Interviewer: The target is a bacterial DUF1905 domain-containing protein, with this sequence: MKEPGINYQFSAKVCHHSSSPEMPGWMLVLLPKKLSFEIRKLFKELEEGWGRMKVIAQIGKSEWRTAIWFDTKQGTYLLPIKAEIRKKEQIVKDQVVNIVIMINI

The starting minibinder is: DYFKKLLKLLSEKGDVKIEKEKDDFPGIYKFKITSDNGVYFIKLYDDEEDDSFFLAFYENDKELFSVFLDPEFKNSELYKLAKEILKLVQ

Predicted complex (target, then binder):
């Protein structure tokens, strides 16, 4: 059964983020600012602590349950791309990927 | 090295008060560490579905670091630290 919800499609560059040179980095994409504000406006009540919102993400043939996280400093949601997905879809830093996120009501 | 600073704060019994702040969501934990040198926060998210953690360390409102630790990092010191911090709520 298809879960009820709203789908959003966007393209984003895969970024490597590290809080400092001595910390391990991790890979993520930023949702566009306008889309981030639209999502937060419509679904603020679904946010858990720290601006976390459960989503189903899709890149290429891979679909997985994860979360987006609102970063108030940047005004955007962040979507981490875990290693399993990066391996399956051959995703590397600076690649532009097409992403669908599904937010369940 | 903010990782070493966090390890020192967690190992200092009697000089650091660790208080778990209430959280309404399963798997999301925030700890307040009060010491003579300041107030610190740890944010820990335990993603049981993916064997993953989010771990962040703050001095007051300043994020000193944050990291997502998927199973690729399971042998790293940060992943092991996240598991140790989780024991504070168990």

Designer: Every structure and every effect on binding discussed here is a computational prediction, not a measurement.

Interviewer: The first candidate is F68N. The binder's F68 rests against the target's W26 and P80. What happens?

Designer: Predicted affinity decreases, and no reliable bound arrangement emerges. Small, polar asparagine probably cannot replace a phenyl ring against those two nonpolar rings.

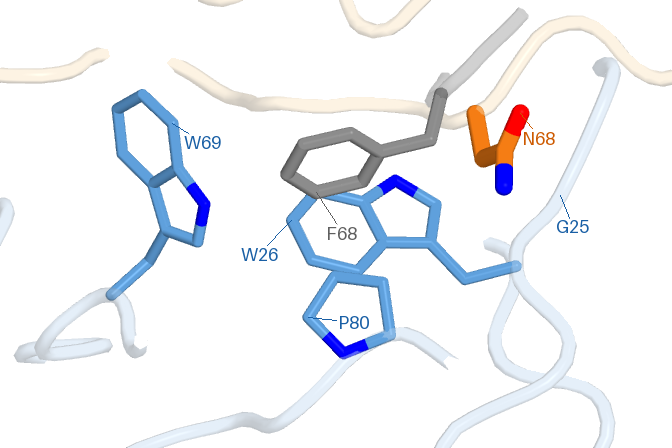
F68N near target G25, W26, W69 and P80, with the old side chain gray, the new one orange and target residues blue. Each close-up shows one of several predicted models, with close polar atoms joined by dashes; only those that persist from model to model count as bonds in the text.

Interviewer: What about F68Y together with K43R? The binder's K43 lies against target W50.

Designer: That is a poorer predicted binder, with no trustworthy placement. Tyrosine's added hydroxyl may suit the nonpolar patch badly, but the two edits cannot be separated here.

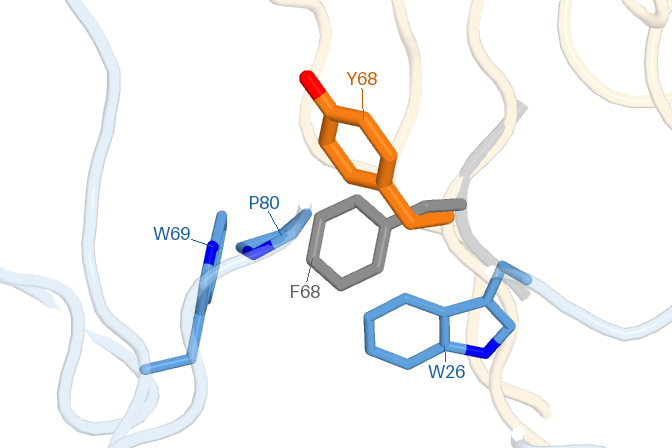
F68Y beside target W26, W69 and P80.

Interviewer: Next come F25K and D50Y. Binder F25 touches target E48 and G49, while binder D50 forms a salt bridge with target K82.

Designer: The pair underperforms in silico, and its docking is uncertain. Losing either the ring's packing or the charge pair could be responsible.

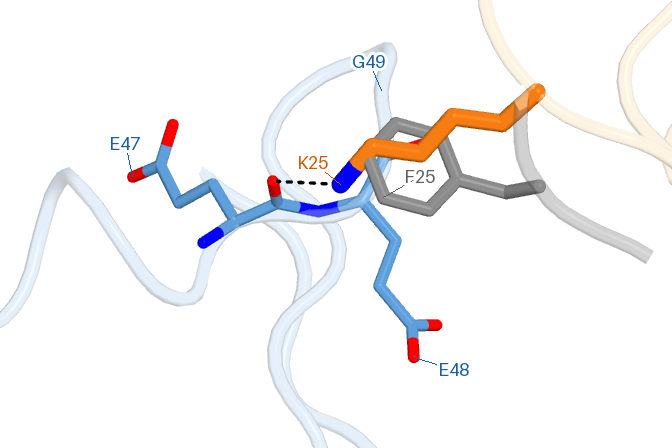
F25K near target E47, E48 and G49.

Interviewer: Suppose F25V comes with E72Q. The binder's E72 touches target A83 and pairs with target R86.

Designer: This is expected to be a weaker binder, with no dependable pose. Valine offers less surface and neutral glutamine cannot form the salt bridge, so both are suspects.

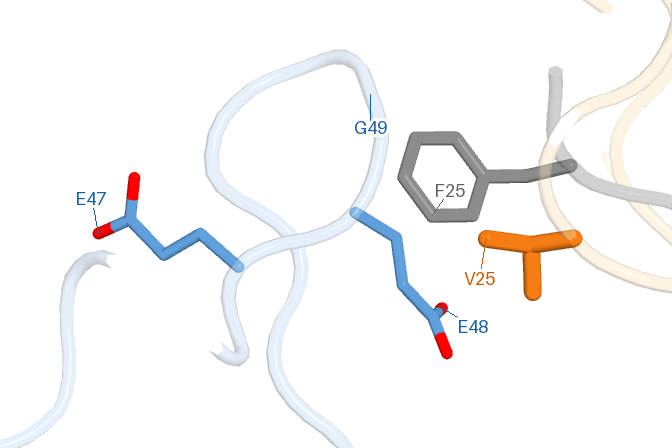
F25V near target E47, E48 and G49.

Interviewer: And K43L with L78G? Besides K43's contact with target W50, this involves a binder helix leucine that sits against target M23 and P24.

Designer: Predicted affinity falls, and the complex is poorly defined. Glycine removes a hydrophobic side chain and may loosen the helix, though K43L could contribute too.

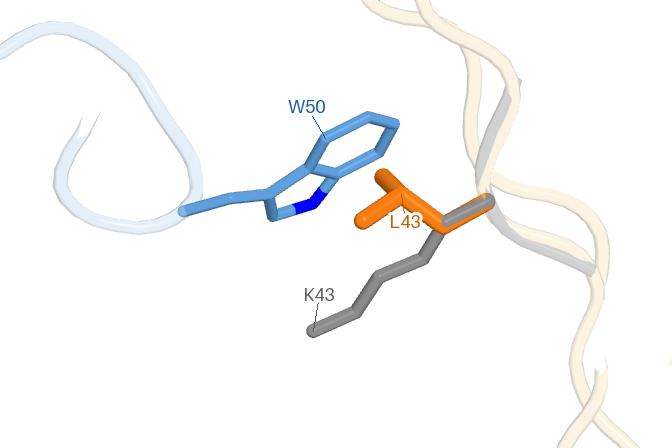
K43L by target W50, with the variant overlaid on the earlier design's pose.

Interviewer: What does K43D do alone, at that same contact with W50?

Designer: It is predicted to diminish binding, leaving no credible pose. A long, positive side chain can lie along a tryptophan face, which short, negative aspartate probably does poorly.

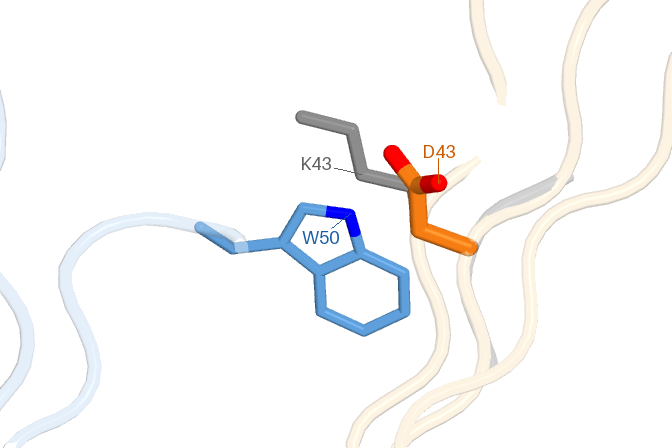
K43D by target W50, with the variant overlaid on the earlier design's pose.

Interviewer: Now K43M and F68P, changing the binder's contacts with target W50 and with W26 and P80.

Designer: The candidate underperforms in silico, without a convincing placement. Methionine lacks the charge, while proline removes the aromatic ring and may distort the strand. Either could matter.

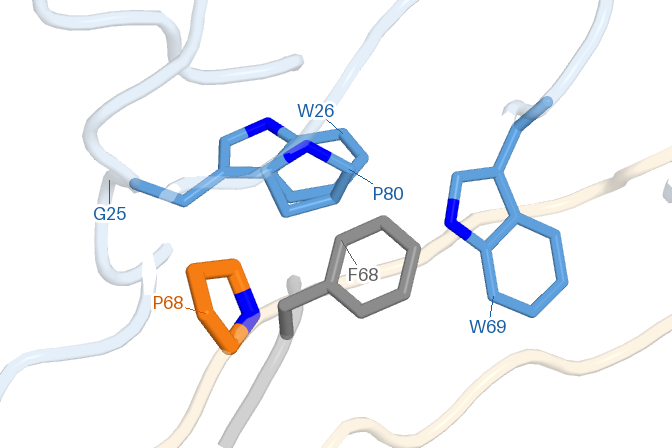
F68P near target G25, W26, W69 and P80.

Interviewer: How about F25I and Y29S? Binder F25 meets target E48 and G49, and binder Y29 only grazes W50.

Designer: It is a poorer predicted binder whose position stays unresolved. Two aromatic rings disappear together, perhaps costing interface packing or internal support. The starting sequence remains the working design.

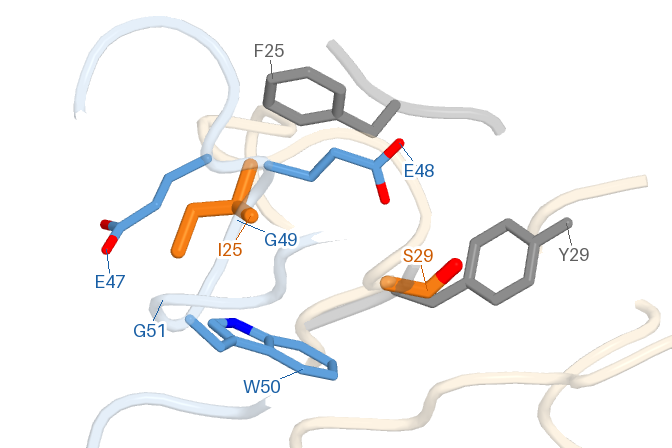
F25I and Y29S near target E47, E48, G49, W50 and G51, overlaid on the earlier design's pose.

Interviewer: P71E and S76T change two binder loop residues, neither in steady contact with the target.

Designer: Predicted affinity increases, and this becomes the working design. The new residues make no steady contact either, but binder F54 now reaches target W26 and binder F73 reaches P24. The loop may settle differently, though the contacts don't reveal which edit is responsible.

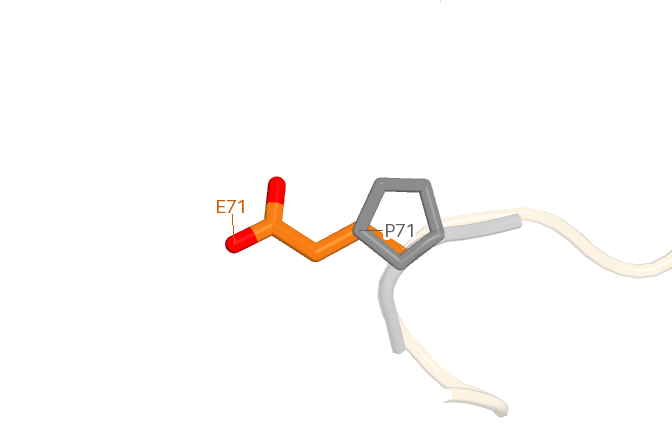
P71E, with no target residue close enough to be drawn.

Interviewer: What about S66A with F68Q? Binder S66 makes backbone hydrogen bonds to target S19 and W26, and F68 still rests on target W26 and P80.

Designer: This is expected to be a much weaker binder, and no reliable pose emerges. Alanine retains the backbone groups needed for those bonds, so the likelier cause is polar glutamine replacing the ring.

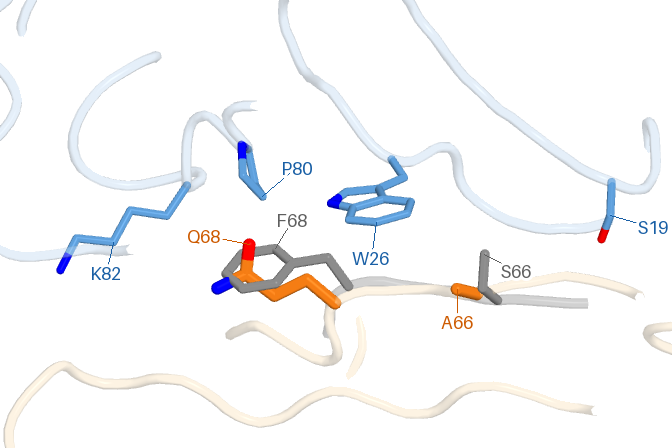
F68Q and S66A near target S19, W26, P80 and K82.

Interviewer: Then come K43R and Y45V. Binder K43 touches target W50, while Y45 touches target W50, R52 and W69 and hydrogen-bonds to R52.

Designer: The pair outperforms in silico, and both edits carry forward. R43 keeps the W50 contact, V45 keeps all three neighbors without the hydrogen bond, and binder I28 gains target E48. Arginine may stack well on tryptophan, or compact valine may fit more easily. The result also casts suspicion on F68Y in the earlier K43R pairing, although the background differs.

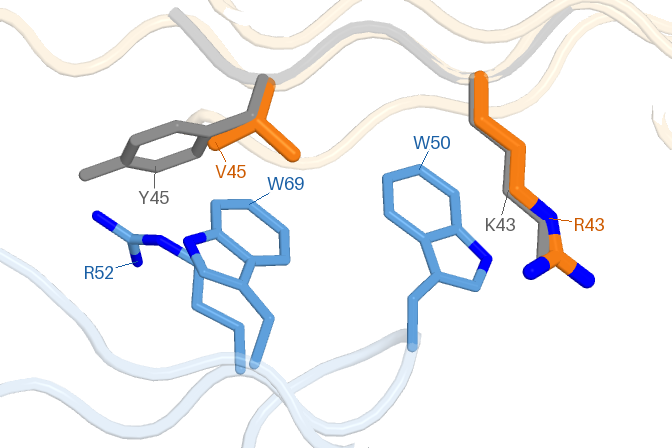
Y45V and K43R beside target W50, R52 and W69.

Interviewer: How do F3M and Y29F fare? Binder F3, in the first helix, only brushes target M23, and Y29 only brushes target W50.

Designer: Together they are predicted to diminish binding. M3 settles against M23, while F29 has no steady contact. Binder F54, A56 and Y58 gain contacts with target W50, but binder I28 loses it, and L78 leaves target M23 and P24. Those losses may outweigh the gains.

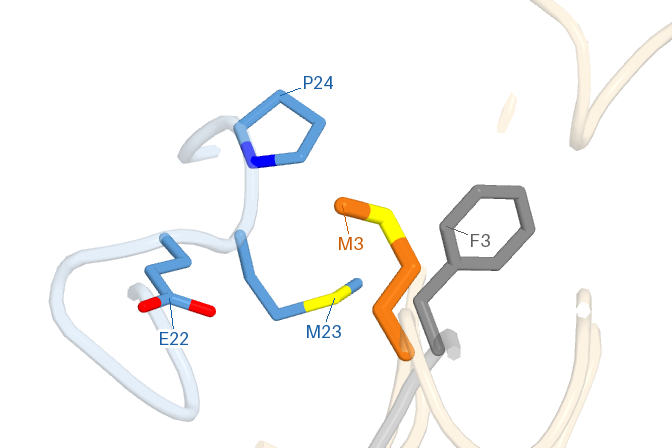
F3M near target E22, M23 and P24.

Interviewer: Take L44F and D50T. Binder L44 hardly meets target W50, while binder D50 lies against target K82 and forms a salt bridge with it.

Designer: Predicted affinity decreases. F44 makes no steady target contact, and T50 touches target T66 instead of K82. Losing the acid beside that lysine is a plausible cause, though the bulkier F44 could also disturb the binder.

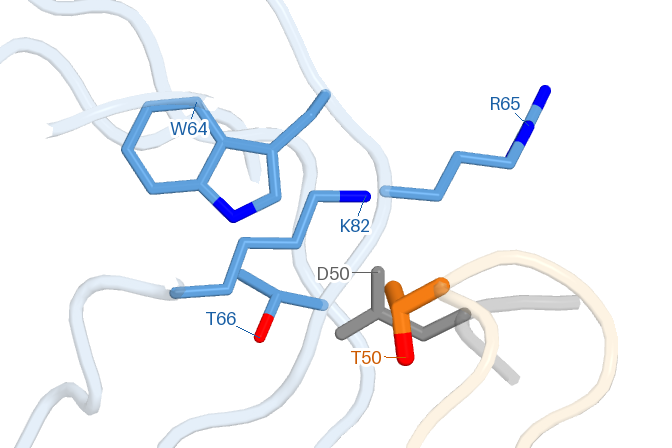
D50T near target W64, R65, T66 and K82.

Interviewer: And D50E alone, at that same salt bridge with target K82?

Designer: It is a far better predicted binder and becomes the working design. E50 still touches K82, without the salt bridge, and now contacts and hydrogen-bonds to target T66. Binder E49 gains a salt bridge with target R65, and binder F54 and A56 meet target W50 as I28 leaves it. The extra methylene probably lets the acid reach T66 and the loop sit more favorably, so the K82 charge pair itself appears dispensable.

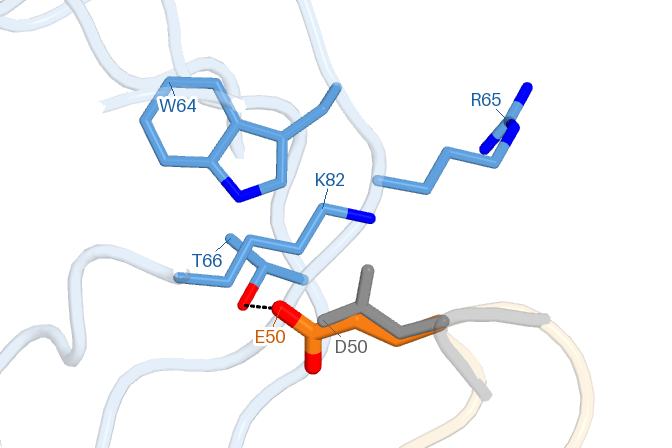
D50E near target W64, R65, T66 and K82.

Interviewer: What happens with S66A and V67I? Binder S66 has its backbone bonds to target S19 and W26, and V67 lies against W26.

Designer: They are predicted to boost binding, and both join the working design. A66 preserves the backbone bonds, while I67 touches target P24 as well as W26. Isoleucine's extra carbon may fill that nonpolar space, although neither edit is isolated. Alanine being tolerated here also points toward F68Q as the trouble in their earlier pairing.

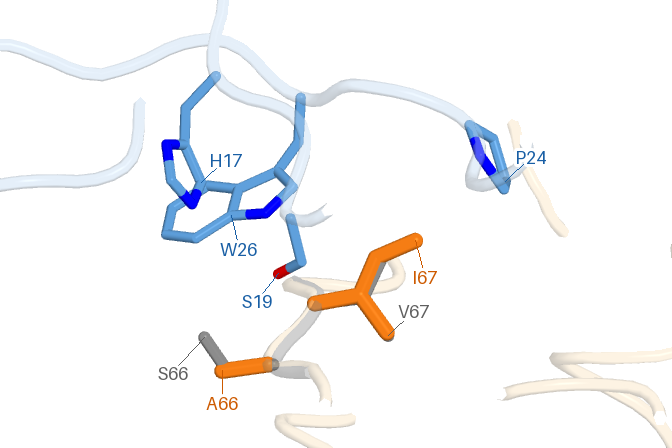
S66A and V67I near target H17, S19, P24 and W26.

Interviewer: Now F3Y with F68Q. Binder F3 just grazes target M23, and F68 now contacts target W26, P80 and K82.

Designer: Predicted affinity decreases sharply. Y3 meets target E22, M23 and P24, and Q68 retains W26 and P80 but loses K82. Binder D1 gains a hydrogen bond to target S20 and E50 touches R65. However, E50 loses its T66 hydrogen bond and its K82 contact, and I28 leaves target G49. Glutamine probably packs less well than the ring, consistent with every replacement at 68, though F3Y may share the blame.

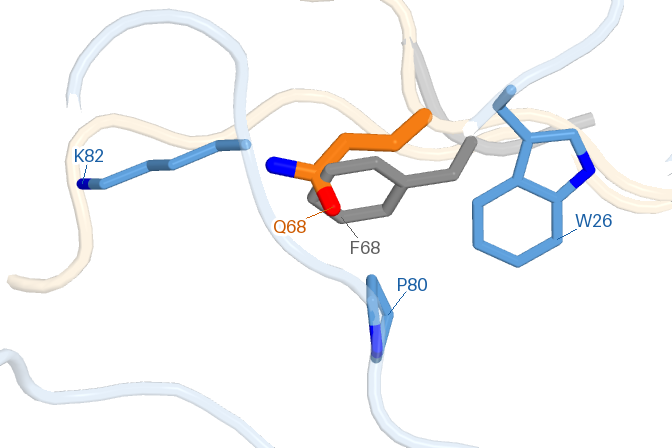
F68Q beside target W26, P80 and K82.

Interviewer: What of F25W and V45L? Binder F25 touches target E48, and V45 sits against target W50, R52 and W69.

Designer: Predicted affinity is essentially unchanged, so the working design stays. W25 keeps E48, L45 keeps R52 and W69 but loses W50, and binder I28 trades target E48 for W50. The larger side chains seem to rearrange the packing without adding to it.

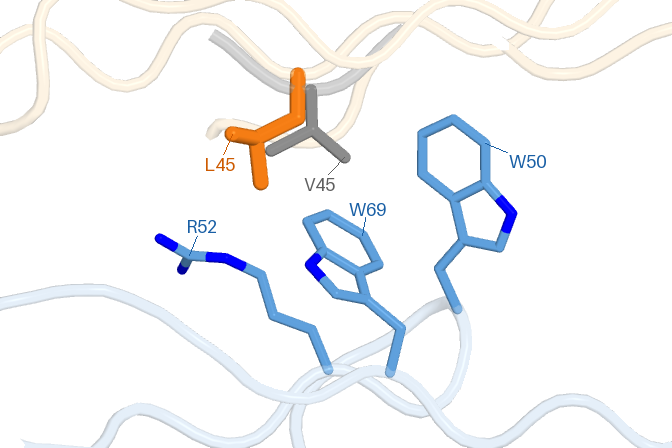
V45L beside target W50, R52 and W69.

Interviewer: Which design is best overall?

Designer: The one carrying K43R, Y45V, D50E, S66A, V67I, P71E and S76T. It is a far better predicted binder than the start, with a confidently modelled interface. Its sequence is: DYFKKLLKLLSEKGDVKIEKEKDDFPGIYKFKITSDNGVYFIRLVDDEEEDSFFLAFYENDKELFAIFLDEEFKNTELYKLAKEILKLVQ

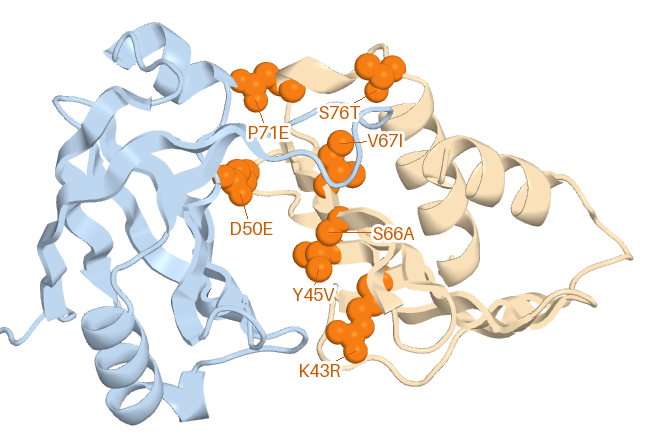
The final complex, with the target pale blue, the binder pale orange and side chains that differ from the start as orange spheres.

Interviewer: So what does this target want from a binder?

Designer: The predictions favor nonpolar cover over its exposed tryptophans. Binder F68 and I67 lie against target W26, and F54 spans W26, W50 and W69. Position 43 favors a long, positive side chain against W50, while compact valine suffices at 45. Binder F65 and L78 cover target M23, and position 66 contributes through its backbone.

Around that core, the predictions favor acidic binder residues: E50 reaching target T66, with D47, E49 and E72 pairing with target R52, R65 and R86.

Avoid aspartate at 43 and polar residues or proline at 68. Be wary of removing the ring at 25, the acid at 50 or 72, or the leucine at 78, though those losses always come alongside another edit.